Fitting an antibody Fv to HesB

This site on the Fe-S cluster assembly protein HesB, from Intrasporangium sp., poses a mixed chemical problem. Its strands offer backbone hydrogen bonds and oily side chains, while neighbouring loops carry negative charges. A binder has to cover the oily surface without stranding polar groups away from water. All structures and binding outcomes here are computed, not measured.

The target sequence: MLTLTEKAQAAVQGLTKDVEQPSAGLRIASEQDQLAVSVVTQPQPSDVVVDAGDARVYIAQDTAAVLDDQILDAAQTPEGVGFTLRTTV

The starting Fv: VH: QVQLVQSGSELKKPGASVRISCKASGYTLTDYSMNWVRQAPGQGLEWMGWINIDILLITYAQAFTGRFVFSLDTSVNTAYLQINSLEAGDTAVYYCARGLTPRSPEPDYWGQGTLVTVSS VL: QSALTQPPSASGSPGQSVTISCTGTSSDPKGFKSFSWYQQHPGSAPKLIIYETSKRPSGVPDRFSGSKSGNTASLTVSGLQAEDEADYYCSSKLNPITAVFGGGTKLTVL

Predicted complex (target, then binder):
């Protein structure tokens, strides 16, 4: 299961804060064998729900295995919020 | 005219840090992804990870999840690789390599390489 | 251990053709959809010679060709010349966030 640092949880909350729906979250999927990330108002029925504290993160079912051993971290950069993926130790 | 020009060779002792620069010219750094690739002496190419510029995501290959840090400075069109707590096994040539697209890691243009030698 | 297996060496005579294979170790039919090939002369950076399995960048001679069947890619060098003596690496994506290189093939022109 993908895990989030506290900084990543805060970053996701910041990205979704202006979406009025209480189920709004960050969705991670694969499109044409490339990772895609979007803000959505609700999960798809088959999405995996990641434990992200008060943040909401959804992973498309066909993408979940790719992220299973990954840690998502975040930092503010001059270009905006930047994310990193590292393998769990 | 696309070029990636890397910083010069480095001789370091174990435990030190090194920062390799990769200055892009002929294109805007943030229009394409960037890879880092290691080649130990007499060995093959080893993909270290990449920056997906489309979604601002850095991914490290499993072997490079600890002491290796990728970053960008868009004001000088330059990518960086920092290696912390250098070990003798870090002796290698390090390449930056531009991806074919902003969101695919497949290299097309390569820097000339930077030799890092770690010796007691 | 690389997920892409190449023979460690290959050889041919001037004017002949040589094919270098690159085989993915996973049987997953979704893996290894597209391959690239890189040529590296001693002391030089790698150079892209094939992308998207079979396409040549501008400036790469048409005697270099690529193909795939299942999880195996092939690089064919026809009309061998002395300058083709180099190391050759295949590459592909393992998944949307991870790429890999093959172990490399040393091509000798005899």
């Amino acid at each position: 299961m993908l895990t989030l640092t506290e900084k990543a949880q805060a970053a996701v909350q910041g990205l979704t804060k202006d979406v009025e729906q209480p189920s709004a979250g960050l969705r991670i999927a694969s499109e044409q064998d490339q990772l895609a990330v979007s803000v959505v108002t609700q999960p798809q029925p088959s999405d995996v729900v990641v434990d992200a504290g008060d943040a909401r993160v959804y992973i498309a079912q066909d993408t979940a295995a790719v992220l299973d051993d990954q840690i998502l971290d975040a930092a503010q950069t001059p270009e905006g919020v930047g994310f990193t993926l590292r393998t769990t130790v | 005219q696309v070029q990636l020009v890397q910083s010069g060779s480095e001789l370091k002792k174990p435990g030190a840090s090194v920062r390799i620069s990769c200055k892009a010219s002929g294109y805007t750094l943030t229009d394409y992804s960037m890879n880092w690739v290691r080649q130990a002496p007499g060995q093959g190419l080893e993909w270290m990870g990449w920056i997906n510029i489309d979604i601002l995501l850095i991914t490290y290959a499993q072997a490079f999840t600890g002491r290796f840090v990728f970053s960008l400075d868009t004001s000088v069109n330059t990518a960086y690789l920092q290696i912390n707590s250098l070990e003798a096994g870090d002796t290698a040539v390090y390449y930056c390599a531009r991806g074919l697209t902003p969101r695919s890691p497949e290299p097309d243009y390569w820097g000339q390489g930077t030799l890092v030698t770690v010796s007691s | 251990q690389s997920a892409l297996t190449q023979p460690p060496s290959a050889s041919g005579s001037p004017g002949q053709s040589v094919t270098i294979s690159c085989t993915g170790t996973s049987s997953d039919p979704k893996g290894f959809k597209s391959f690239s090939w890189y040529q590296q002369h001693p002391g030089s950076a790698p150079k892209l010679i094939i992308y998207e399995t079979s396409k040549r960048p501008s400036g790469v001679p048409d005697r270099f060709s690529g193909s795939k069947s299942g999880n195996t890619a092939s690089l064919t060098v026809s009309g061998l010349q002395a300058e083709d003596e180099a190391d050759y690496y295949c590459s592909s994506k393992l998944n949307p966030i991870t790429a890999v290189f093959g172990g490399g093939t040393k091509l000798t022109v005899l």

H: and L: mark the binder's heavy and light chains, each numbered sequentially, and unprefixed residues belong to the target. Each mutant is compared with the incumbent, the best design so far.

H:Leu57, in CDR-H2, lies against Phe83, Thr84 and Leu85 on a target strand. Is H:Leu57→Val cause for concern? Yes, binding is predicted to worsen. The mutant yields no reliable bound structure, so its contacts are unknown. Valine is one carbon shorter and may not reach far enough across this oily patch.

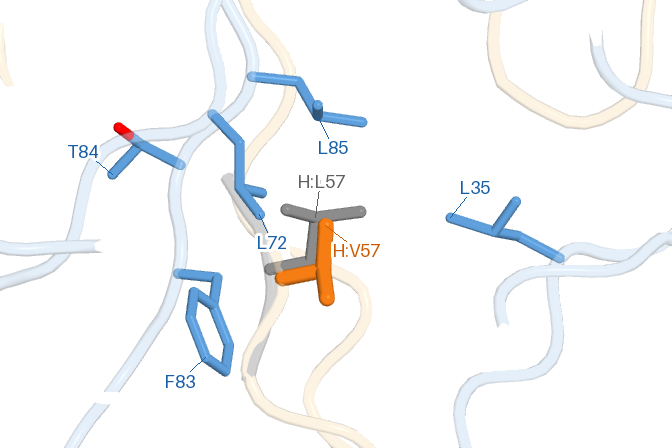
H:Leu57→Val near Leu35, Phe83 and Leu85, with the old side chain gray, the new one orange and target residues blue. Throughout, dashed lines are the polar contacts of just the one model drawn; some don't hold up in repeat predictions, and the text doesn't count them.

L:Ile97, in CDR-L3, nestles among Leu35, Val66, Gln70 and Leu85. What is the net effect of L:Ile97→Gln? A large predicted loss in binding, with no dependable pose. A polar amide probably sits poorly among these mostly hydrocarbon neighbours, where it would give up water for little return.

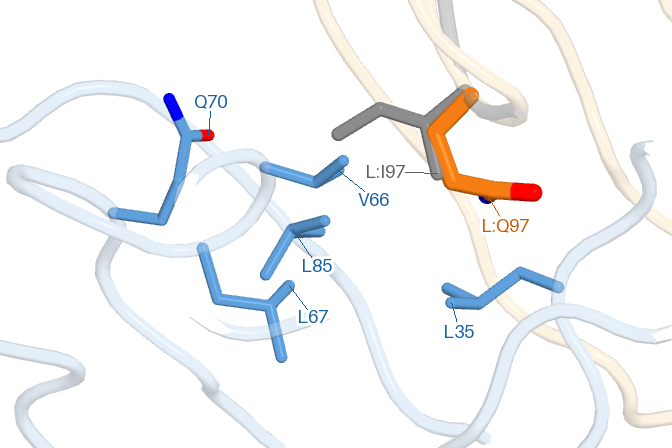
L:Ile97→Gln with Leu35, Val66, Gln70 and Leu85.

H:Thr59, in CDR-H2, only grazes Leu85. Does H:Thr59→His make a better binder? No, a much worse one is predicted, and its placement on the target is uncertain. So light a contact hardly explains this, but the residues on either side hydrogen-bond to the target's backbone, and histidine may disturb that pairing.

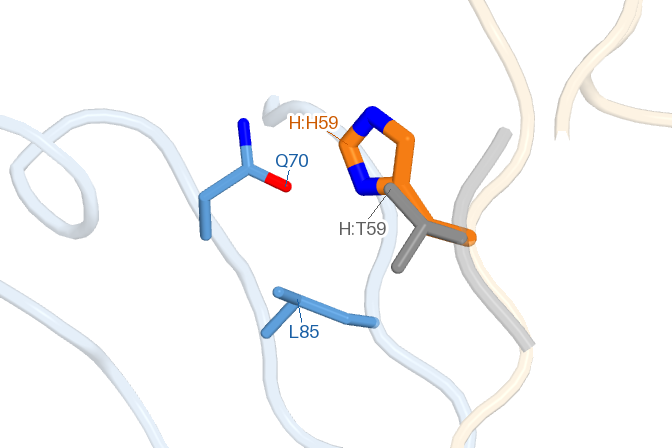
H:Thr59→His beside Gln70 and Leu85.

L:Lys33, in CDR-L1, brushes Asp33, while L:Ile97 fills its place between Leu35, Val66, Gln70 and Leu85. Does L:Lys33→Arg/L:Ile97→Ser raise, lower or preserve binding? It lowers predicted binding sharply and leaves no trustworthy pose. Arginine keeps the charge, whereas serine removes most of an oily side chain. Serine is the likelier culprit given the glutamine result, though the pair cannot be separated.

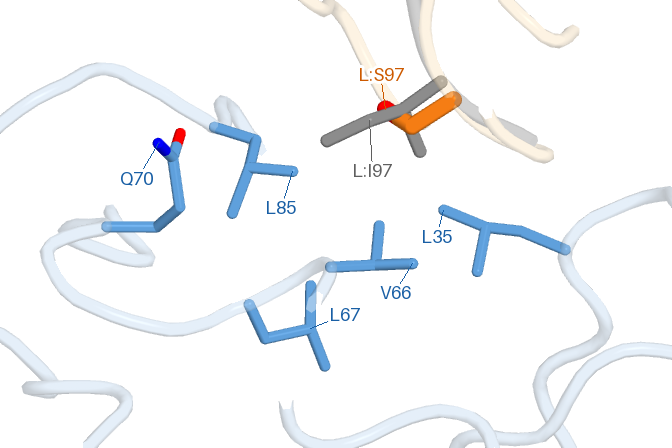
L:Ile97→Ser amid Leu35, Val66, Gln70 and Leu85.

Is binding preserved, improved or reduced when H:Thr59→Ala trims the side chain that skims Leu85? Greatly reduced, the prediction says, again without a settled pose. Since both a larger and a smaller residue fare badly, crowding alone is an unlikely explanation. Threonine branches at its beta carbon, which favors an extended backbone, and it may hold this stretch in shape for pairing.

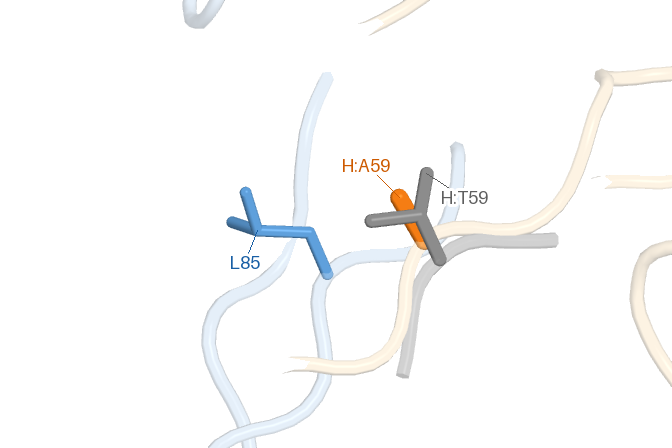
H:Thr59→Ala next to Leu85.

H:Ile58 touches Thr84 and makes backbone hydrogen bonds with Phe83 and Leu85. Should one worry about H:Ile58→Thr? No, it is predicted to enhance binding, and this mutant becomes the incumbent. The contacts are unchanged, so they do not explain the gain. Threonine keeps the strand-friendly branching, and its hydroxyl may be more comfortable beside the polar Thr84.

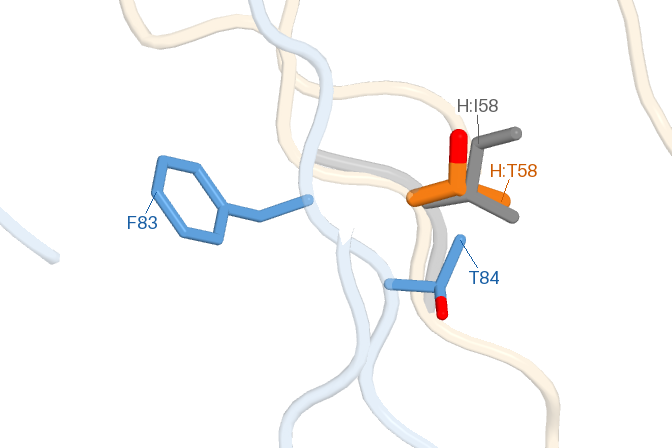
H:Ile58→Thr with Phe83 and Thr84.

What is the net result of H:Leu57→Trp, which enlarges the residue resting on Phe83, Thr84 and Leu85? A net loss in predicted binding. Tryptophan keeps Phe83 and Leu85 and reaches Leu35, Val37 and Leu72, but leaves Thr84. Elsewhere, the backbone hydrogen bonds from H:Thr65 and H:Phe68 to Arg86 disappear, and L:Ile97 parts from Gln70. The bulky ring seems to win its contacts by shifting the rest of the interface.

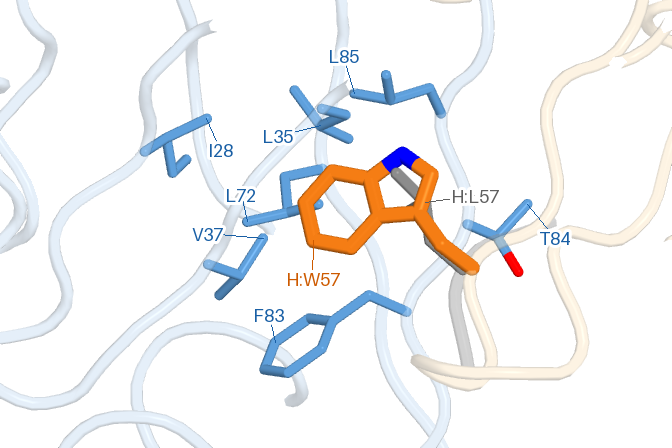
H:Leu57→Trp among Leu35, Val37, Leu72, Phe83 and Leu85.

H:Asn52 makes glancing contact with Leu35, and L:Ile97 meets Leu35, Val66, Gln70 and Leu85. Is the binder better for H:Asn52→Leu/L:Ile97→Tyr? No, it is predicted to be far worse. H:Leu52 still only grazes Leu35, while L:Tyr97 adds Leu67 and a hydrogen bond to the backbone of Val66. However, H:Tyr60, H:Thr65 and H:Phe68 lose their hold on Arg86, and H:Asp73 nears the like-charged Glu79, despite a new H:Thr74 backbone bond there. The ring may pry the Fv out of position, but either replacement could be responsible.

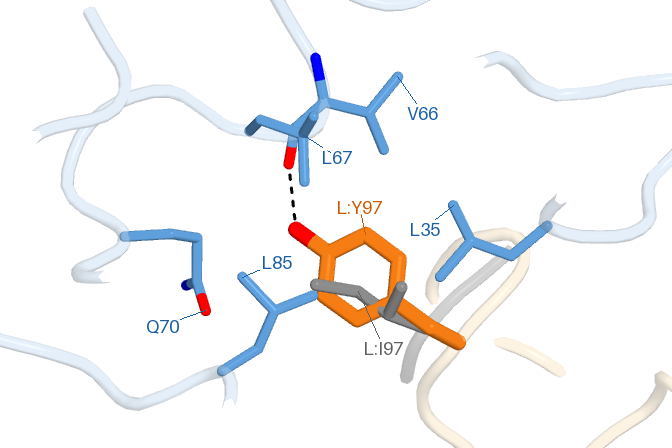
L:Ile97→Tyr with Leu35, Val66, Leu67, Gln70 and Leu85.

H:Arg103, in CDR-H3, leans on Gln34 and hydrogen-bonds to it. Will H:Arg103→Thr raise, lower or preserve binding? It is expected to lower it. Threonine retains both interactions, so the contacts leave the loss unexplained; the smaller side chain may simply cover less surface.

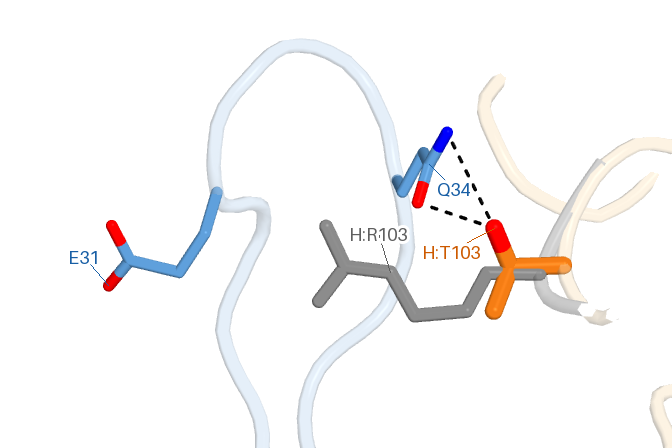
H:Arg103→Thr near Glu31 and Gln34.

Is binding preserved, improved or reduced when H:Arg103→His replaces that same partner of Gln34? Roughly preserved in the prediction, and the incumbent stays. Histidine also touches Gln34 and hydrogen-bonds to it. As it is usually neutral, a sizeable polar side chain seems to matter more here than positive charge.

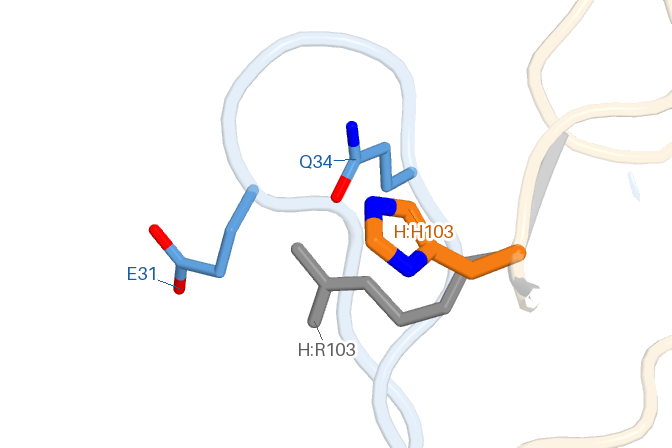
H:Arg103→His near Glu31 and Gln34.

L:Pro96, in CDR-L3, now contacts Asp33, Gln34 and Val66. Is L:Pro96→Val anything to worry about? No, predicted binding improves, and the replacement joins H:Thr58 in the new incumbent. Valine keeps Asp33 and Gln34 and trades Val66 for Leu35. L:Lys33 settles against Asp33 and takes over the salt bridge from L:Lys93. Removing proline's ring may let the light-chain loops fit more closely around this acidic spot.

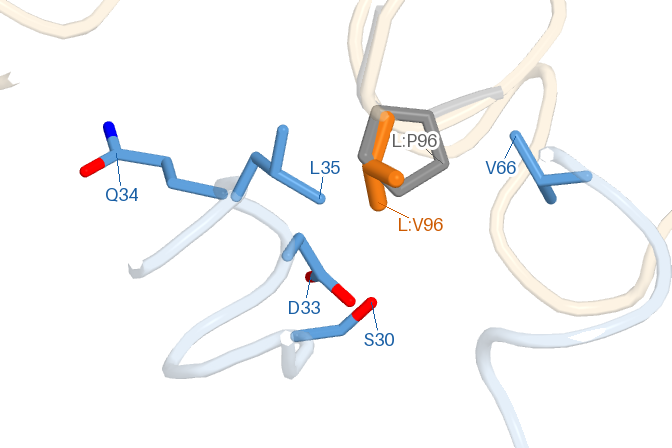
L:Pro96→Val with Asp33, Gln34, Leu35 and Val66.

H:Leu57 still spans Phe83, Thr84 and Leu85. What net effect does its isomer have in H:Leu57→Ile? A predicted loss. Isoleucine holds only Leu85, and H:Leu56 slips off Gly80, although L:Lys30 gains a salt bridge to Asp33. Taken with valine and tryptophan, this suggests that the spot suits leucine's particular shape, of moderate size and branched away from the backbone.

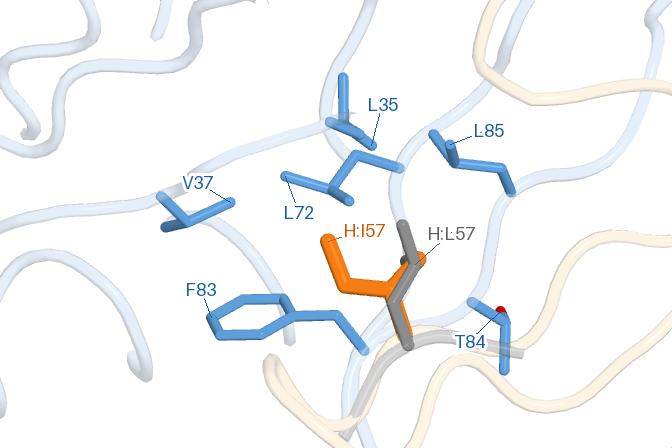
H:Leu57→Ile with Leu35, Phe83, Thr84 and Leu85.

H:Leu56 rests on the loop residues Glu79 and Gly80 and shares a backbone hydrogen bond with Phe83. Does H:Leu56→Gly improve the binder? No, predicted binding is about the same, and leucine stays. The loop contacts vanish but the bond to Phe83 survives, suggesting that this position contributes mainly through its backbone.

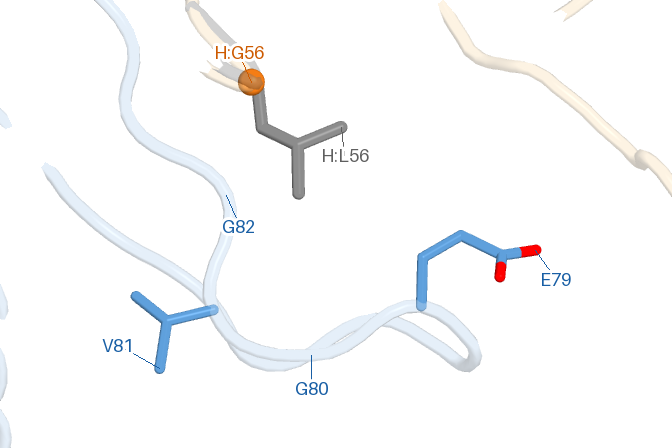
H:Leu56→Gly beside Glu79, Gly80, Val81 and Gly82.

H:Asp54, in CDR-H2, has no lasting target contact, and H:Ser104, in CDR-H3, just brushes Gln34. Does H:Asp54→Ala/H:Ser104→Thr raise, lower or preserve binding? It raises predicted binding, and both replacements enter the incumbent. H:Thr104 sits firmly against Gln34, L:Lys30 gains contact and a salt bridge with Asp33, and H:Ala54 stays clear of the target. The added methyl may improve the fit, and shedding a negative charge may help near an acidic surface, but neither replacement can be credited alone.

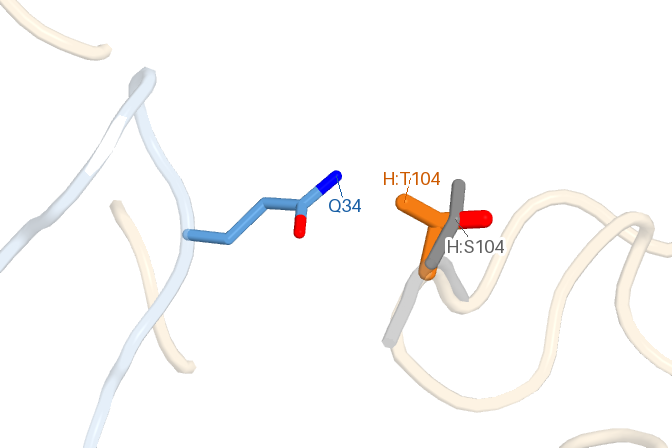
H:Ser104→Thr next to Gln34.

H:Ile55 covers Leu35 and Val37, while H:Leu56 touches Glu79 and Gly80 and bonds to the backbone of Phe83. Is binding preserved, improved or reduced after H:Ile55→Met/H:Leu56→Asn? Strongly reduced, by prediction. Methionine keeps both oily partners. Asparagine keeps the Phe83 bond but leaves Glu79 and Gly80 for Gly82 and a hydrogen bond to the backbone of Val81. L:Val96 gains contact with Gln34 and Leu35, while L:Lys30 loses Asp33. Methionine's flexibility or the cost of taking an amide out of water could be to blame; this pair does not say which.

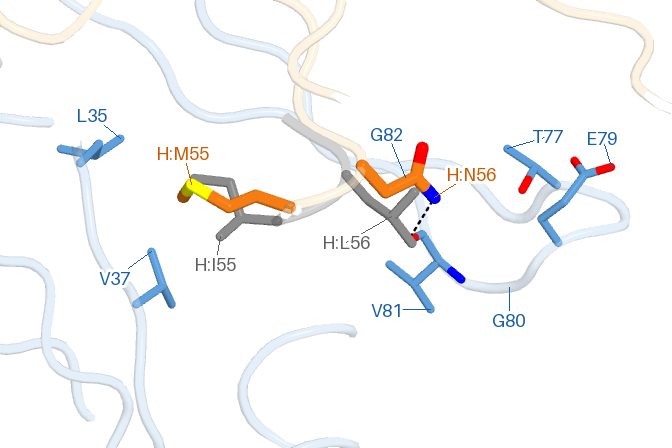
H:Ile55→Met/H:Leu56→Asn with Leu35, Val37, Glu79, Val81 and Gly82.

H:Pro107, in CDR-H3, makes no steady contact with the target. Need one worry about H:Pro107→Ile? Yes, binding is predicted to weaken. Isoleucine does not engage the target either, yet H:Thr104 comes away from Gln34, while L:Ile97 picks up Leu67. Proline probably braces the loop so that its other residues stay in place.

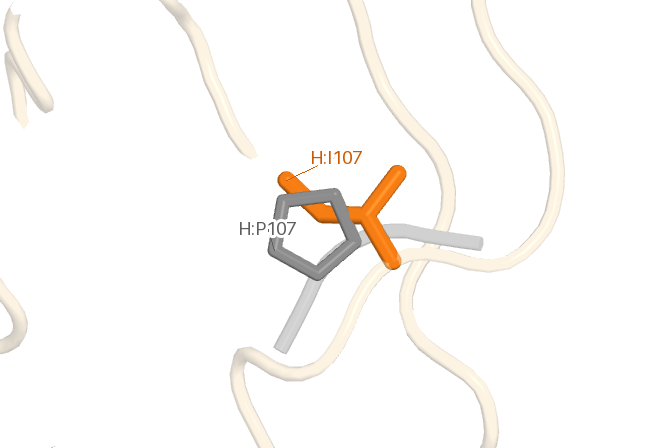
H:Pro107→Ile, with no target residue near enough to be drawn.

The best design overall carries H:Asp54→Ala/H:Ile58→Thr/H:Ser104→Thr/L:Pro96→Val. It is predicted to bind far better than the starting Fv, and its interface is modelled with confidence.

Its sequence: VH: QVQLVQSGSELKKPGASVRISCKASGYTLTDYSMNWVRQAPGQGLEWMGWINIAILLTTYAQAFTGRFVFSLDTSVNTAYLQINSLEAGDTAVYYCARGLTPRTPEPDYWGQGTLVTVSS VL: QSALTQPPSASGSPGQSVTISCTGTSSDPKGFKSFSWYQQHPGSAPKLIIYETSKRPSGVPDRFSGSKSGNTASLTVSGLQAEDEADYYCSSKLNVITAVFGGGTKLTVL

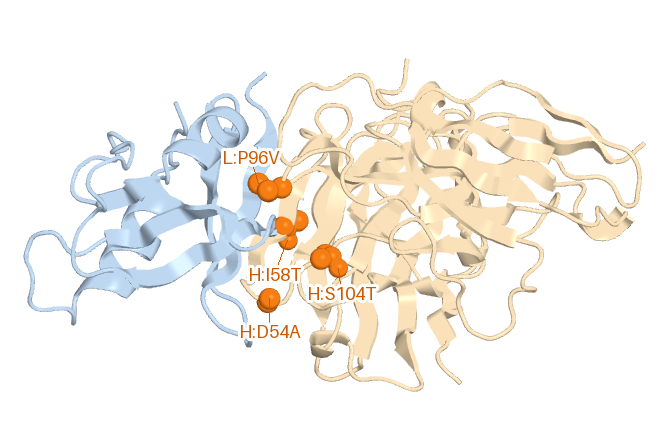
The whole final complex, with the target pale blue, the binder pale orange and side chains that differ from the start as orange spheres.

What does this target want from a binder? The predictions favor an extended heavy-chain strand, with H:Leu56, H:Thr58 and H:Tyr60 pairing through their backbones with Phe83 and Leu85. Threonine is preferred at H:58 and H:59, while H:56 can do without a side chain. The framework extends the grip to Arg86, Thr87 and Glu79. The oily surface calls for medium-sized aliphatic residues: leucine at H:57 on Phe83 and Leu85, isoleucine at L:97 between Leu35, Val66 and Leu85, and probably isoleucine at H:55 over Leu35 and Val37.

At the polar edge, the predictions favor arginine or histidine at H:103 against Gln34, and valine over proline at L:96, with L:Lys30 and L:Lys33 meeting Asp33. H:Thr104 and H:Ala54 are supported only as a pair. They argue against polar residues at L:97, early branching at H:57, and replacing H:Thr59 or H:Pro107 just because they touch little. Large aromatic rings in the oily patch also call for caution, since both mutants carrying one gain local contacts but lose hydrogen bonds to Arg86.